Editing an antibody Fv against a bacterial helix-turn-helix protein

The target is a bacterial helix-turn-helix domain-containing protein: MEVTLLDINMSNINDVERWISLEEIAKHVGCSKDTIRAWIKKGTIPYHKVGRMYKFKISEVDAWIESGQSADADK

The starting binder is an antibody Fv: VH: DVQLVESGGGLVQPGGSRKLSCAASGFNYRLFEMHWVRQAPEKGLEWVAYISQDGDEKYYADTVKGRFTISRDNPKNTLFLQMTSLRSEDTAMYYCARAYRGGLYPLGRASVWGAGTTVTVSS VL: DIQLTQSPASLAVSLGQRVTISCRASESVYYNGNNLLQWYQQKPGQPPKLLIYAASRLQSGVPARFSGSGSGTDFSLNIHPVEEDDIAMYFCQQTVRNPLTFGGGTKLEIK

Predicted starting complex, target first:
């Protein structure tokens, strides 16, 4: 196995947040995958699209939920 | 506006009962775990009870176990604490607090608190 | 039960100085990659306000002059520079195991 640590200086990378799947964000938030899909369809939940897949940053979704904006989305 | 408002406090005799309410508004209540935390006059904070988002898991401090019951009504955005067999040491300001669960990071941080309601147990 | 011991119990400092408040846990609060320790500020007559969670993560809306550090059993809250608005009680809290517990509190005053 070849390790290419052009090692991106990990101290500079440590702030880069991992993108997680739809299933993972649903589990994190504590709701169904269908709820997440409904929020995506309404365009209200912060998401990132990679090809055909939806990806999420926990920090963005958490801020959206804690702000109360997700209450509007459920209407 | 994200808000929690407690009510139902007051003066009660030892051995009595009291039901506290906490009204939540401005956020998606069903997504949050909820806590009751109390603070006796000029004392520190003491955790009292926890309830999960759907109400299926409940935990209590040993000091109140068997006497207090936490519950929630998600359609009405309301949290409750039913207190029975009250003692003088239960005299405190009672706060409700919402906690963001974060299932991938099981951190119980209480990001929003109500202003509290006072329960005084006095003979 | 996990006991949290804060020190000092109180302190007074000049504006602009650095304050460090210590919280020591009787058992590790490390769980699954995280130190489950929070810091709260409580001003007189007000409910607690979350400052730091997971030992070092700054809650949204909290000034950057607050920071948290530590791991396992030894934790610190740092305030630099101290401002008059920081006069308050400060509490640490662990959420790794029931019963959830708070430290005894630290009172910060300005000289």
């Amino acid at each position: 196995m070849e390790v290419t640590l052009l090692d991106i200086n990990m101290s500079n990378i440590n702030d880069v947040e991992r993108w997680i799947s739809l299933e993972e964000i649903a589990k994190h938030v504590g709701c169904s995958k269908d709820t997440i899909r409904a929020w995506i369809k309404k365009g209200t939940i912060p998401y990132h699209k990679v090809g055909r897949m939806y990806k999420f940053k926990i920090s963005e979704v958490d801020a959206w939920i804690e702000s109360g904006q997700s209450a509007d989305a459920d209407k | 506006d994200v808000q929690l408002v407690e009510s139902g406090g007051g003066l009660v005799q030892p051995g009595g009962s009291r039901k506290l309410s906490c009204a939540a508004s401005g956020f998606n209540y069903r997504l949050f775990e909820m806590h009751w935390v109390r603070q006796a006059p000029e004392k520190g904070l003491e955790w009292v009870a926890y309830i999960s988002q759907d109400g299926d898991e409940k935990y209590y401090a040993d000091t109140v176990k068997g006497r207090f019951t936490i519950s929630r009504d998600n359609p009405k955005n309301t949290l409750f604490l039913q207190m029975t067999s009250l003692r003088s040491e239960d005299t405190a300001m009672y706060y409700c607090a919402r906690a963001y669960r974060g299932g991938l990071y099981p951190l119980g941080r209480a990001s929003v608190w109500g202003a509290g309601t006072t329960v005084t147990v006095s003979s | 039960d996990i006991q949290l011991t804060q020190s000092p119990a109180s302190l007074a400092v000049s504006l602009g100085q650095r304050v460090t408040i210590s919280c020591r846990a009787s058992e590790s609060v490390y769980y699954n990659g995280n130190n489950l320790l929070q810091w709260y500020q409580q001003k007189p007559g007000q409910p607690p306000k979350l400052l730091i969670y997971a030992a070092s993560r700054l809650q949204s809306g909290v000034p950057a002059r607050f920071s948290g550090s530590g791991s396992g059993t030894d934790f610190s809250l740092n305030i630099h520079p101290v401002e008059e608005d920081d006069i308050a009680m400060y509490f640490c809290q662990q959420t790794v195991r029931n019963p959830l517990t708070f430290g005894g509190g630290t009172k910060l005053e300005i000289k």

Residues are numbered sequentially along each chain, with HC marking the binder's heavy chain and LC its light chain. All structures and binding outcomes here are predictions, with no measured affinities behind them.

The site is mostly helical. Target Val29, Ile58 and Ile65 offer nonpolar surface beside His28 and the acidic Asp62 and Glu66, while Asp74 lies in a loop near the C terminus. From CDR-H1, HC Leu31 and Phe32 rest against target Ile65, and HC Asn28 and Arg30 engage target Asp74. CDR-H3 stretches from target His28 to Glu66, where HC Arg98 and Arg109 form salt bridges and HC Ser111 makes a hydrogen bond. This design is the first running best.

The first design combines HC Tyr100Arg and Leu104Ile. By the model's reckoning, it is about as good a binder as the running best. HC Tyr100 hydrogen-bonds to target His28 and Asp62 and lies against Asp62, Ile65 and Glu66; arginine replaces all this with a salt bridge to Asp62. HC Ile104 loses the leucine's hold on target His28 and Ile58. The charge pair may offset the lost packing, but neither edit is kept.

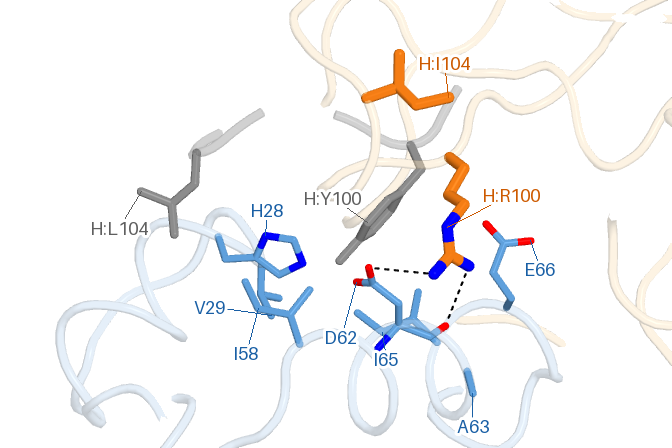
HC Tyr100Arg and Leu104Ile, with old side chains in gray, new ones in orange, and target residues including His28, Ile58 and Asp62 in blue. Dashes in these pictures mark polar contacts in a single prediction; the discussion ignores those that don't recur across predictions.

After HC Phe32Lys and Tyr100Val, the binder is predicted to hold the target more loosely than the running best does. Both original rings touch target Ile65, and the variant has no reliable pose. A charge beside nonpolar surface and a side chain too short to reach target Asp62 are both plausible causes.

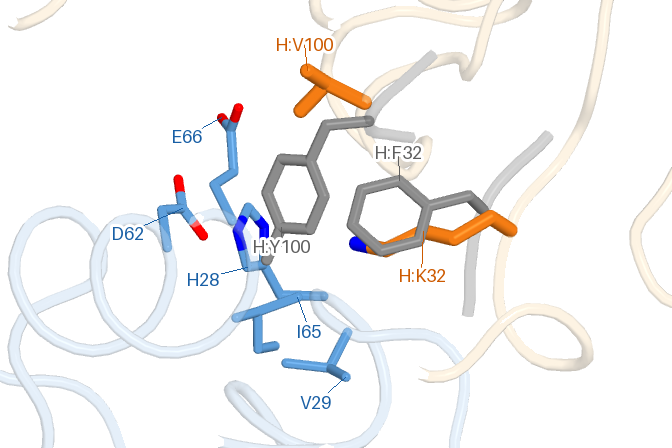
HC Phe32Lys and Tyr100Val laid onto the earlier pose, near target His28, Asp62 and Ile65.

For HC Phe32Tyr alone, the predicted outcome is a loss of affinity. Again the binder cannot be placed with confidence. Tyrosine adds only a hydroxyl, which suggests that the space beside target Ile65 tolerates extra bulk or polarity poorly. Phenylalanine stays.

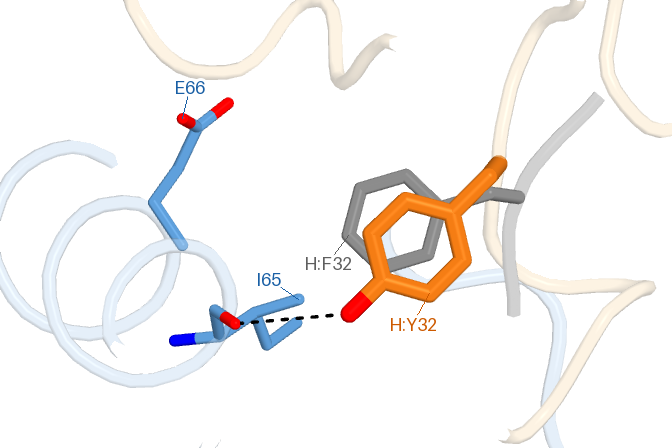
HC Phe32Tyr beside target Ile65 and Glu66.

The HC Gly26Arg variant is computed to bind about as well as the running best. The glycine grazes target Ser67 and Gly68. The pose shifts, but arginine merely brushes target Gly68 and Ala71 and finds no partner for its charge.

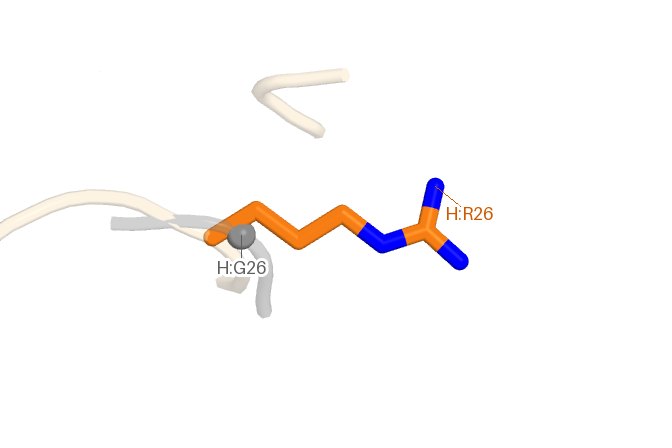
HC Gly26Arg, with no target residue near enough to draw.

With HC Arg98His and Leu104Gln, the modelled grip is about as tight as that of the running best. Histidine gives up the arginine's salt bridge to target Glu66 and its hydrogen bond to that residue's backbone. Glutamine still touches target His28 but leaves Ile58. The contacts do not explain why these losses cost so little, and the pair is set aside.

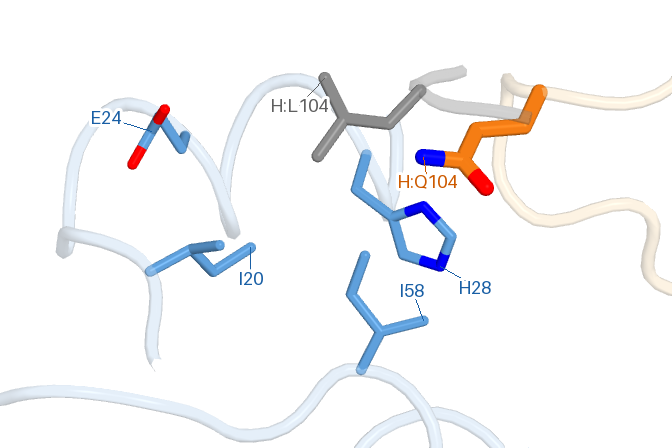
HC Leu104Gln near target Ile20, Glu24, His28 and Ile58.

For HC Gly26Glu, the prediction is essentially no change in affinity. Like arginine, glutamate only skims target Gly68 and Ala71. Since opposite charges give the same result, this position probably lies too far out to matter much.

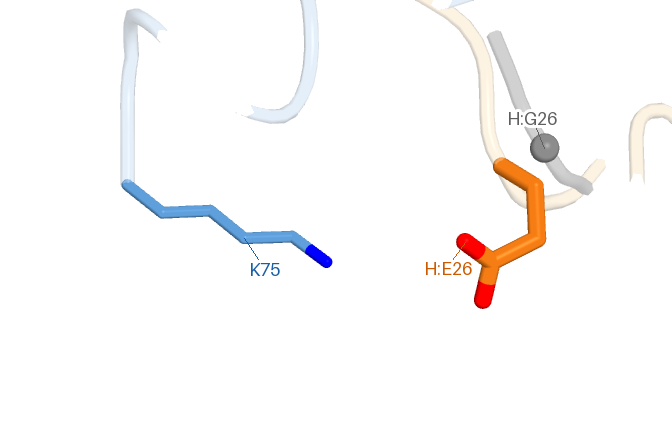
HC Gly26Glu with target Lys75.

By the model's reckoning, HC Leu104Val gives a binder on a par with the running best. The shorter valine loses steady contact with target His28 and Ile58, as isoleucine does. The leucine's packing therefore seems to contribute little. The starting design remains the running best.

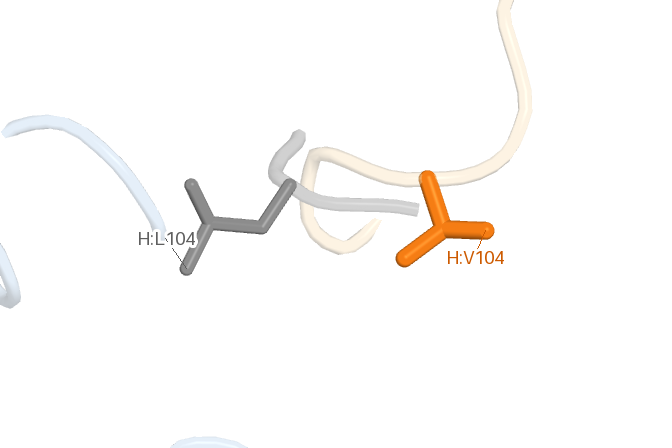
HC Leu104Val with the old binder laid onto the new pose and no target residue near enough to draw.

After HC Gly103Tyr, the binder is expected to hold on more tightly than the running best does. Glycine offers only a backbone-to-backbone hydrogen bond with target His28. In a shifted pose, tyrosine keeps that bond, adds further hydrogen bonding from its backbone to His28, and lays its ring against target Lys27 and His28. A flat ring suits both the lysine's hydrocarbon stem and the imidazole, and replacing glycine may also steady the loop. This design becomes the running best.

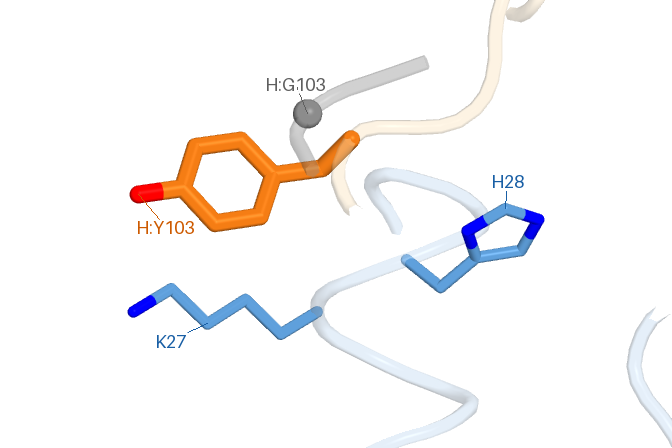
HC Gly103Tyr against target Lys27 and His28.

For LC Asn34Tyr, in CDR-L1, predicted affinity is about unchanged. The asparagine has only glancing contact with target Met10 and Ile13. The pose moves and the tyrosine finds no lasting contact, so the edit is dropped.

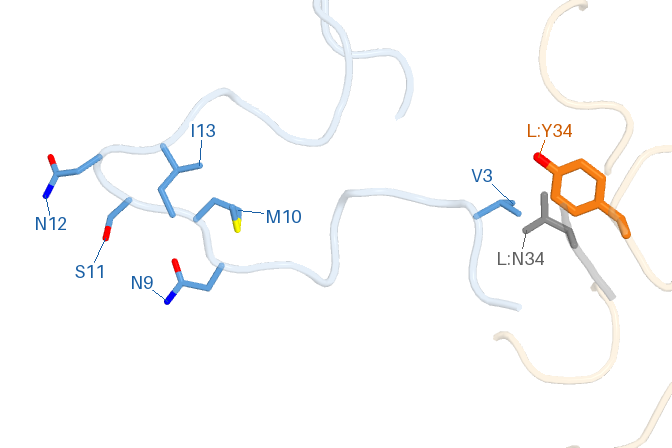
LC Asn34Tyr near target Asn9, Met10, Asn12 and Ile13.

The design with HC Tyr100Ile and Tyr105Met is modelled as a far weaker binder than the running best, and it has no dependable pose. In the running best, HC Tyr100 hydrogen-bonds to target Asp62 and lies along Ile65 and Glu66, while HC Tyr105 lightly touches target Ile13, His28 and Ile58. Isoleucine cannot supply that hydrogen bond, although the loss cannot be assigned to either edit alone.

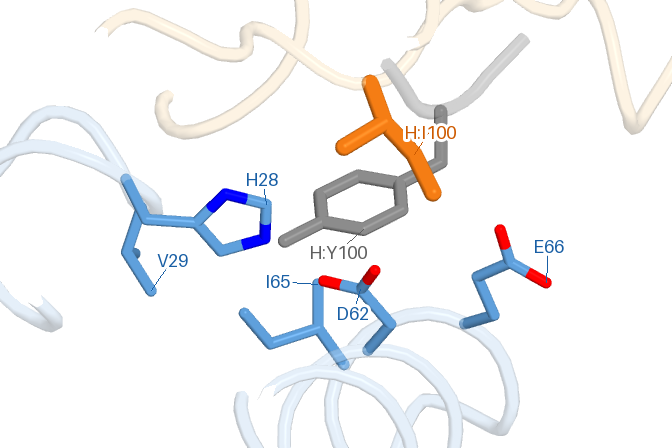
HC Tyr100Ile near target His28, Asp62, Ile65 and Glu66.

After HC Tyr100Leu alone, the predicted hold is looser than that of the running best, and the pose is again uncertain. Valine, isoleucine and leucine at this position all appear in weaker designs, whereas arginine appears in a neutral one. The likely lesson is that target Asp62 needs a polar partner with enough reach.

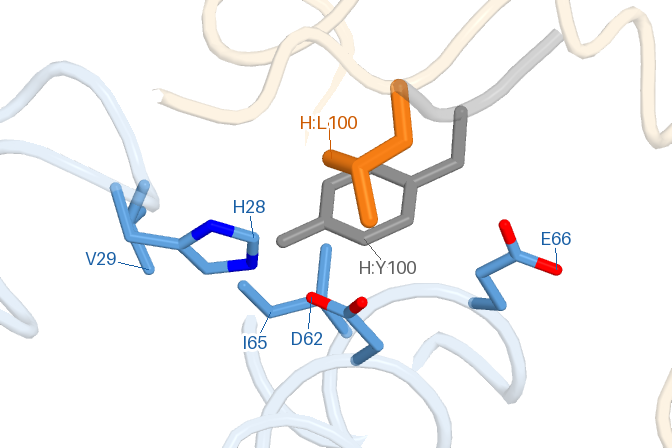
HC Tyr100Leu near target Asp62, Ile65 and Glu66.

For HC Leu104Tyr, the predicted outcome is a large gain of affinity. Tyrosine preserves the leucine's packing with target His28 and Ile58, along with the backbone hydrogen bond to His28 now present here, and extends to target Glu24. HC Tyr100 loses its contact with target Glu66. The longer ring probably fills space that leucine and the other earlier substitutes leave open, though those substitutes were tested without HC Tyr103. This design becomes the running best.

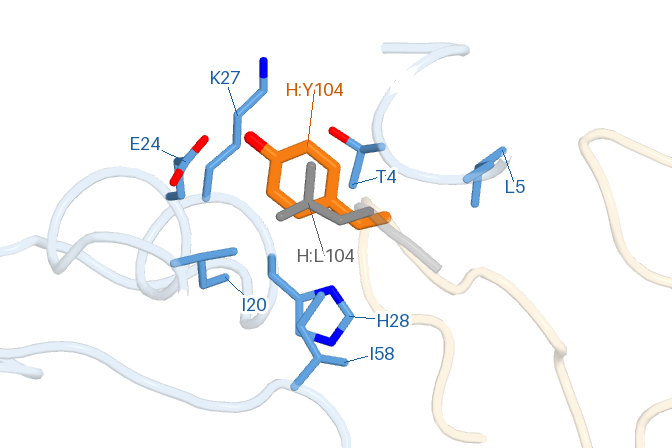
HC Leu104Tyr among target Glu24, Lys27, His28 and Ile58.

By the model's reckoning, HC Asp56Thr with Tyr100Arg makes a stronger binder than the running best. HC position 56, in CDR-H2, has no steady target contact before or after. Arginine turns the tyrosine's hydrogen bond with target Asp62 into a salt bridge and, this time, stays against target Ile65. Elsewhere, HC Leu31 gains contact with target Trp39, and HC Tyr103 hydrogen-bonds to target Lys27. The salt bridge is an attractive explanation, but removing an aspartate may also help against an acidic site, and neither edit is tested alone. Both are carried forward.

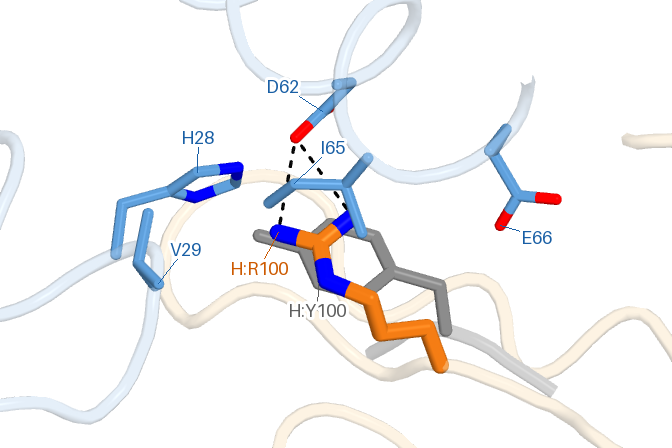
HC Tyr100Arg near target Asp62, Ile65 and Glu66.

After HC Arg98Lys, the binder is computed to hold on more loosely than the running best does. Lysine keeps the salt bridge to target Glu66 but loses the hydrogen bond to its backbone. HC Arg109 also loses its bridge to Glu66, while HC Gln53 gains a hydrogen bond to the backbone of target Val29. Arginine's broad guanidinium group may organize this network better. Yet histidine is tolerated in an earlier paired design, so any need for arginine appears to depend on context.

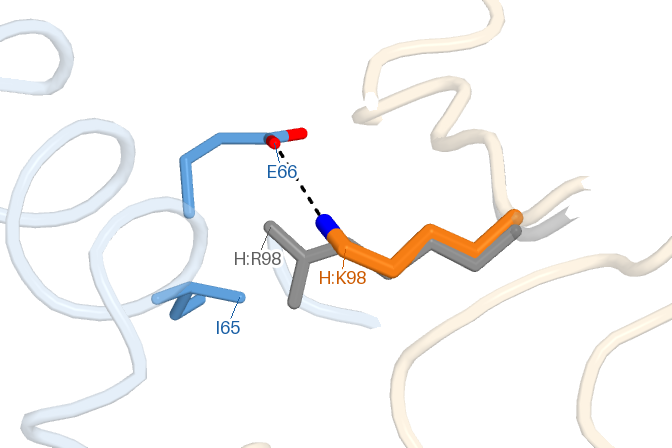
HC Arg98Lys beside target Ile65 and Glu66.

For HC Gly102Phe with Tyr104Trp, the prediction is a large loss of affinity. Phenylalanine presses against target His28 and Asp62, where glycine only grazes His28. Tryptophan gives up the tyrosine's contacts with target Glu24 and His28 and scarcely reaches Ile58. The pose shifts, and HC Tyr103 loses its hydrogen bonds to target Lys27 and His28. The added bulk probably pushes the loop out of place, though either edit could be responsible.

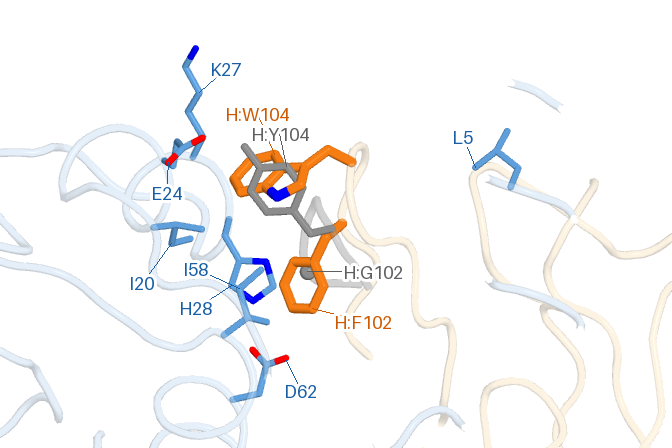
HC Gly102Phe and Tyr104Trp near target Glu24, His28, Ile58 and Asp62.

The HC Ala110Met variant is predicted to be about as good a binder as the running best. Neither side chain makes steady contact with the target, and alanine is retained.

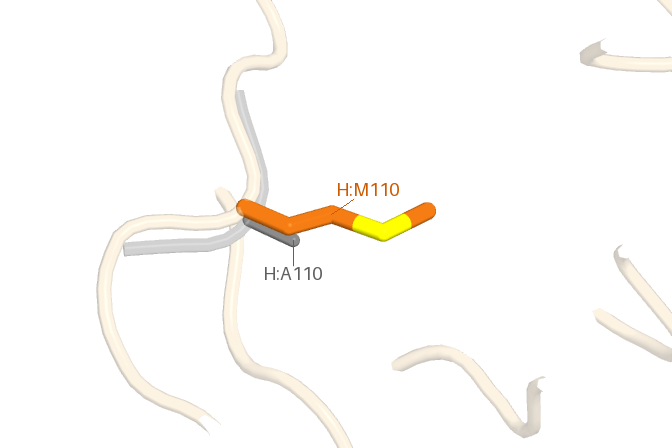
HC Ala110Met, with no target residue near enough to draw.

The best design overall carries HC Asp56Thr, Tyr100Arg, Gly103Tyr and Leu104Tyr. It has a confidently modelled interface and is predicted to bind far more strongly than the starting design.

Its sequence is: VH: DVQLVESGGGLVQPGGSRKLSCAASGFNYRLFEMHWVRQAPEKGLEWVAYISQDGTEKYYADTVKGRFTISRDNPKNTLFLQMTSLRSEDTAMYYCARARRGYYYPLGRASVWGAGTTVTVSS VL: DIQLTQSPASLAVSLGQRVTISCRASESVYYNGNNLLQWYQQKPGQPPKLLIYAASRLQSGVPARFSGSGSGTDFSLNIHPVEEDDIAMYFCQQTVRNPLTFGGGTKLEIK

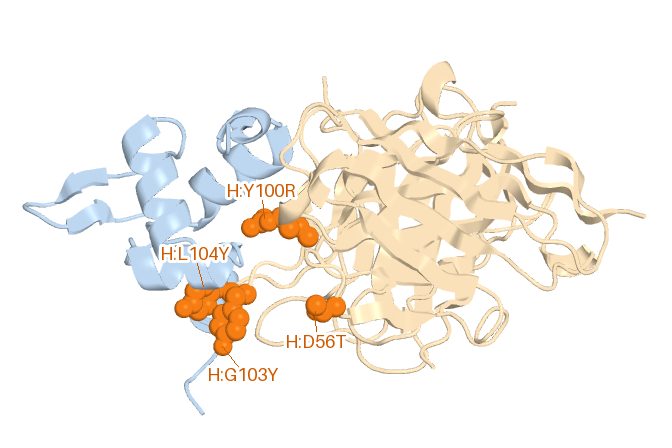
The final complex, with the target in pale blue, the binder in pale orange, and side chains that differ from the start as orange spheres.

For this target, the predictions favor tyrosines at HC 103 and 104, covering target Glu24, Lys27, His28 and Ile58 while the loop backbone hydrogen-bonds to His28. HC Tyr105 adds packing alongside them. At HC 100 they favor a long polar partner for target Asp62, either arginine or tyrosine. HC Arg98, Arg109 and Ser111 serve target Glu66, HC Asn28 and Arg30 serve target Asp74, and nonpolar HC Leu31 and Phe32 cover target Ile65.

The predictions disfavor aliphatic residues at HC 100, tyrosine at HC 32, lysine at HC 98, and phenylalanine at HC 102 combined with tryptophan at HC 104. The edits tried at HC 26, HC 110 and LC 34 make little predicted difference. Added size appears to help where it meets target surface and leaves the backbone bonds to target His28 intact.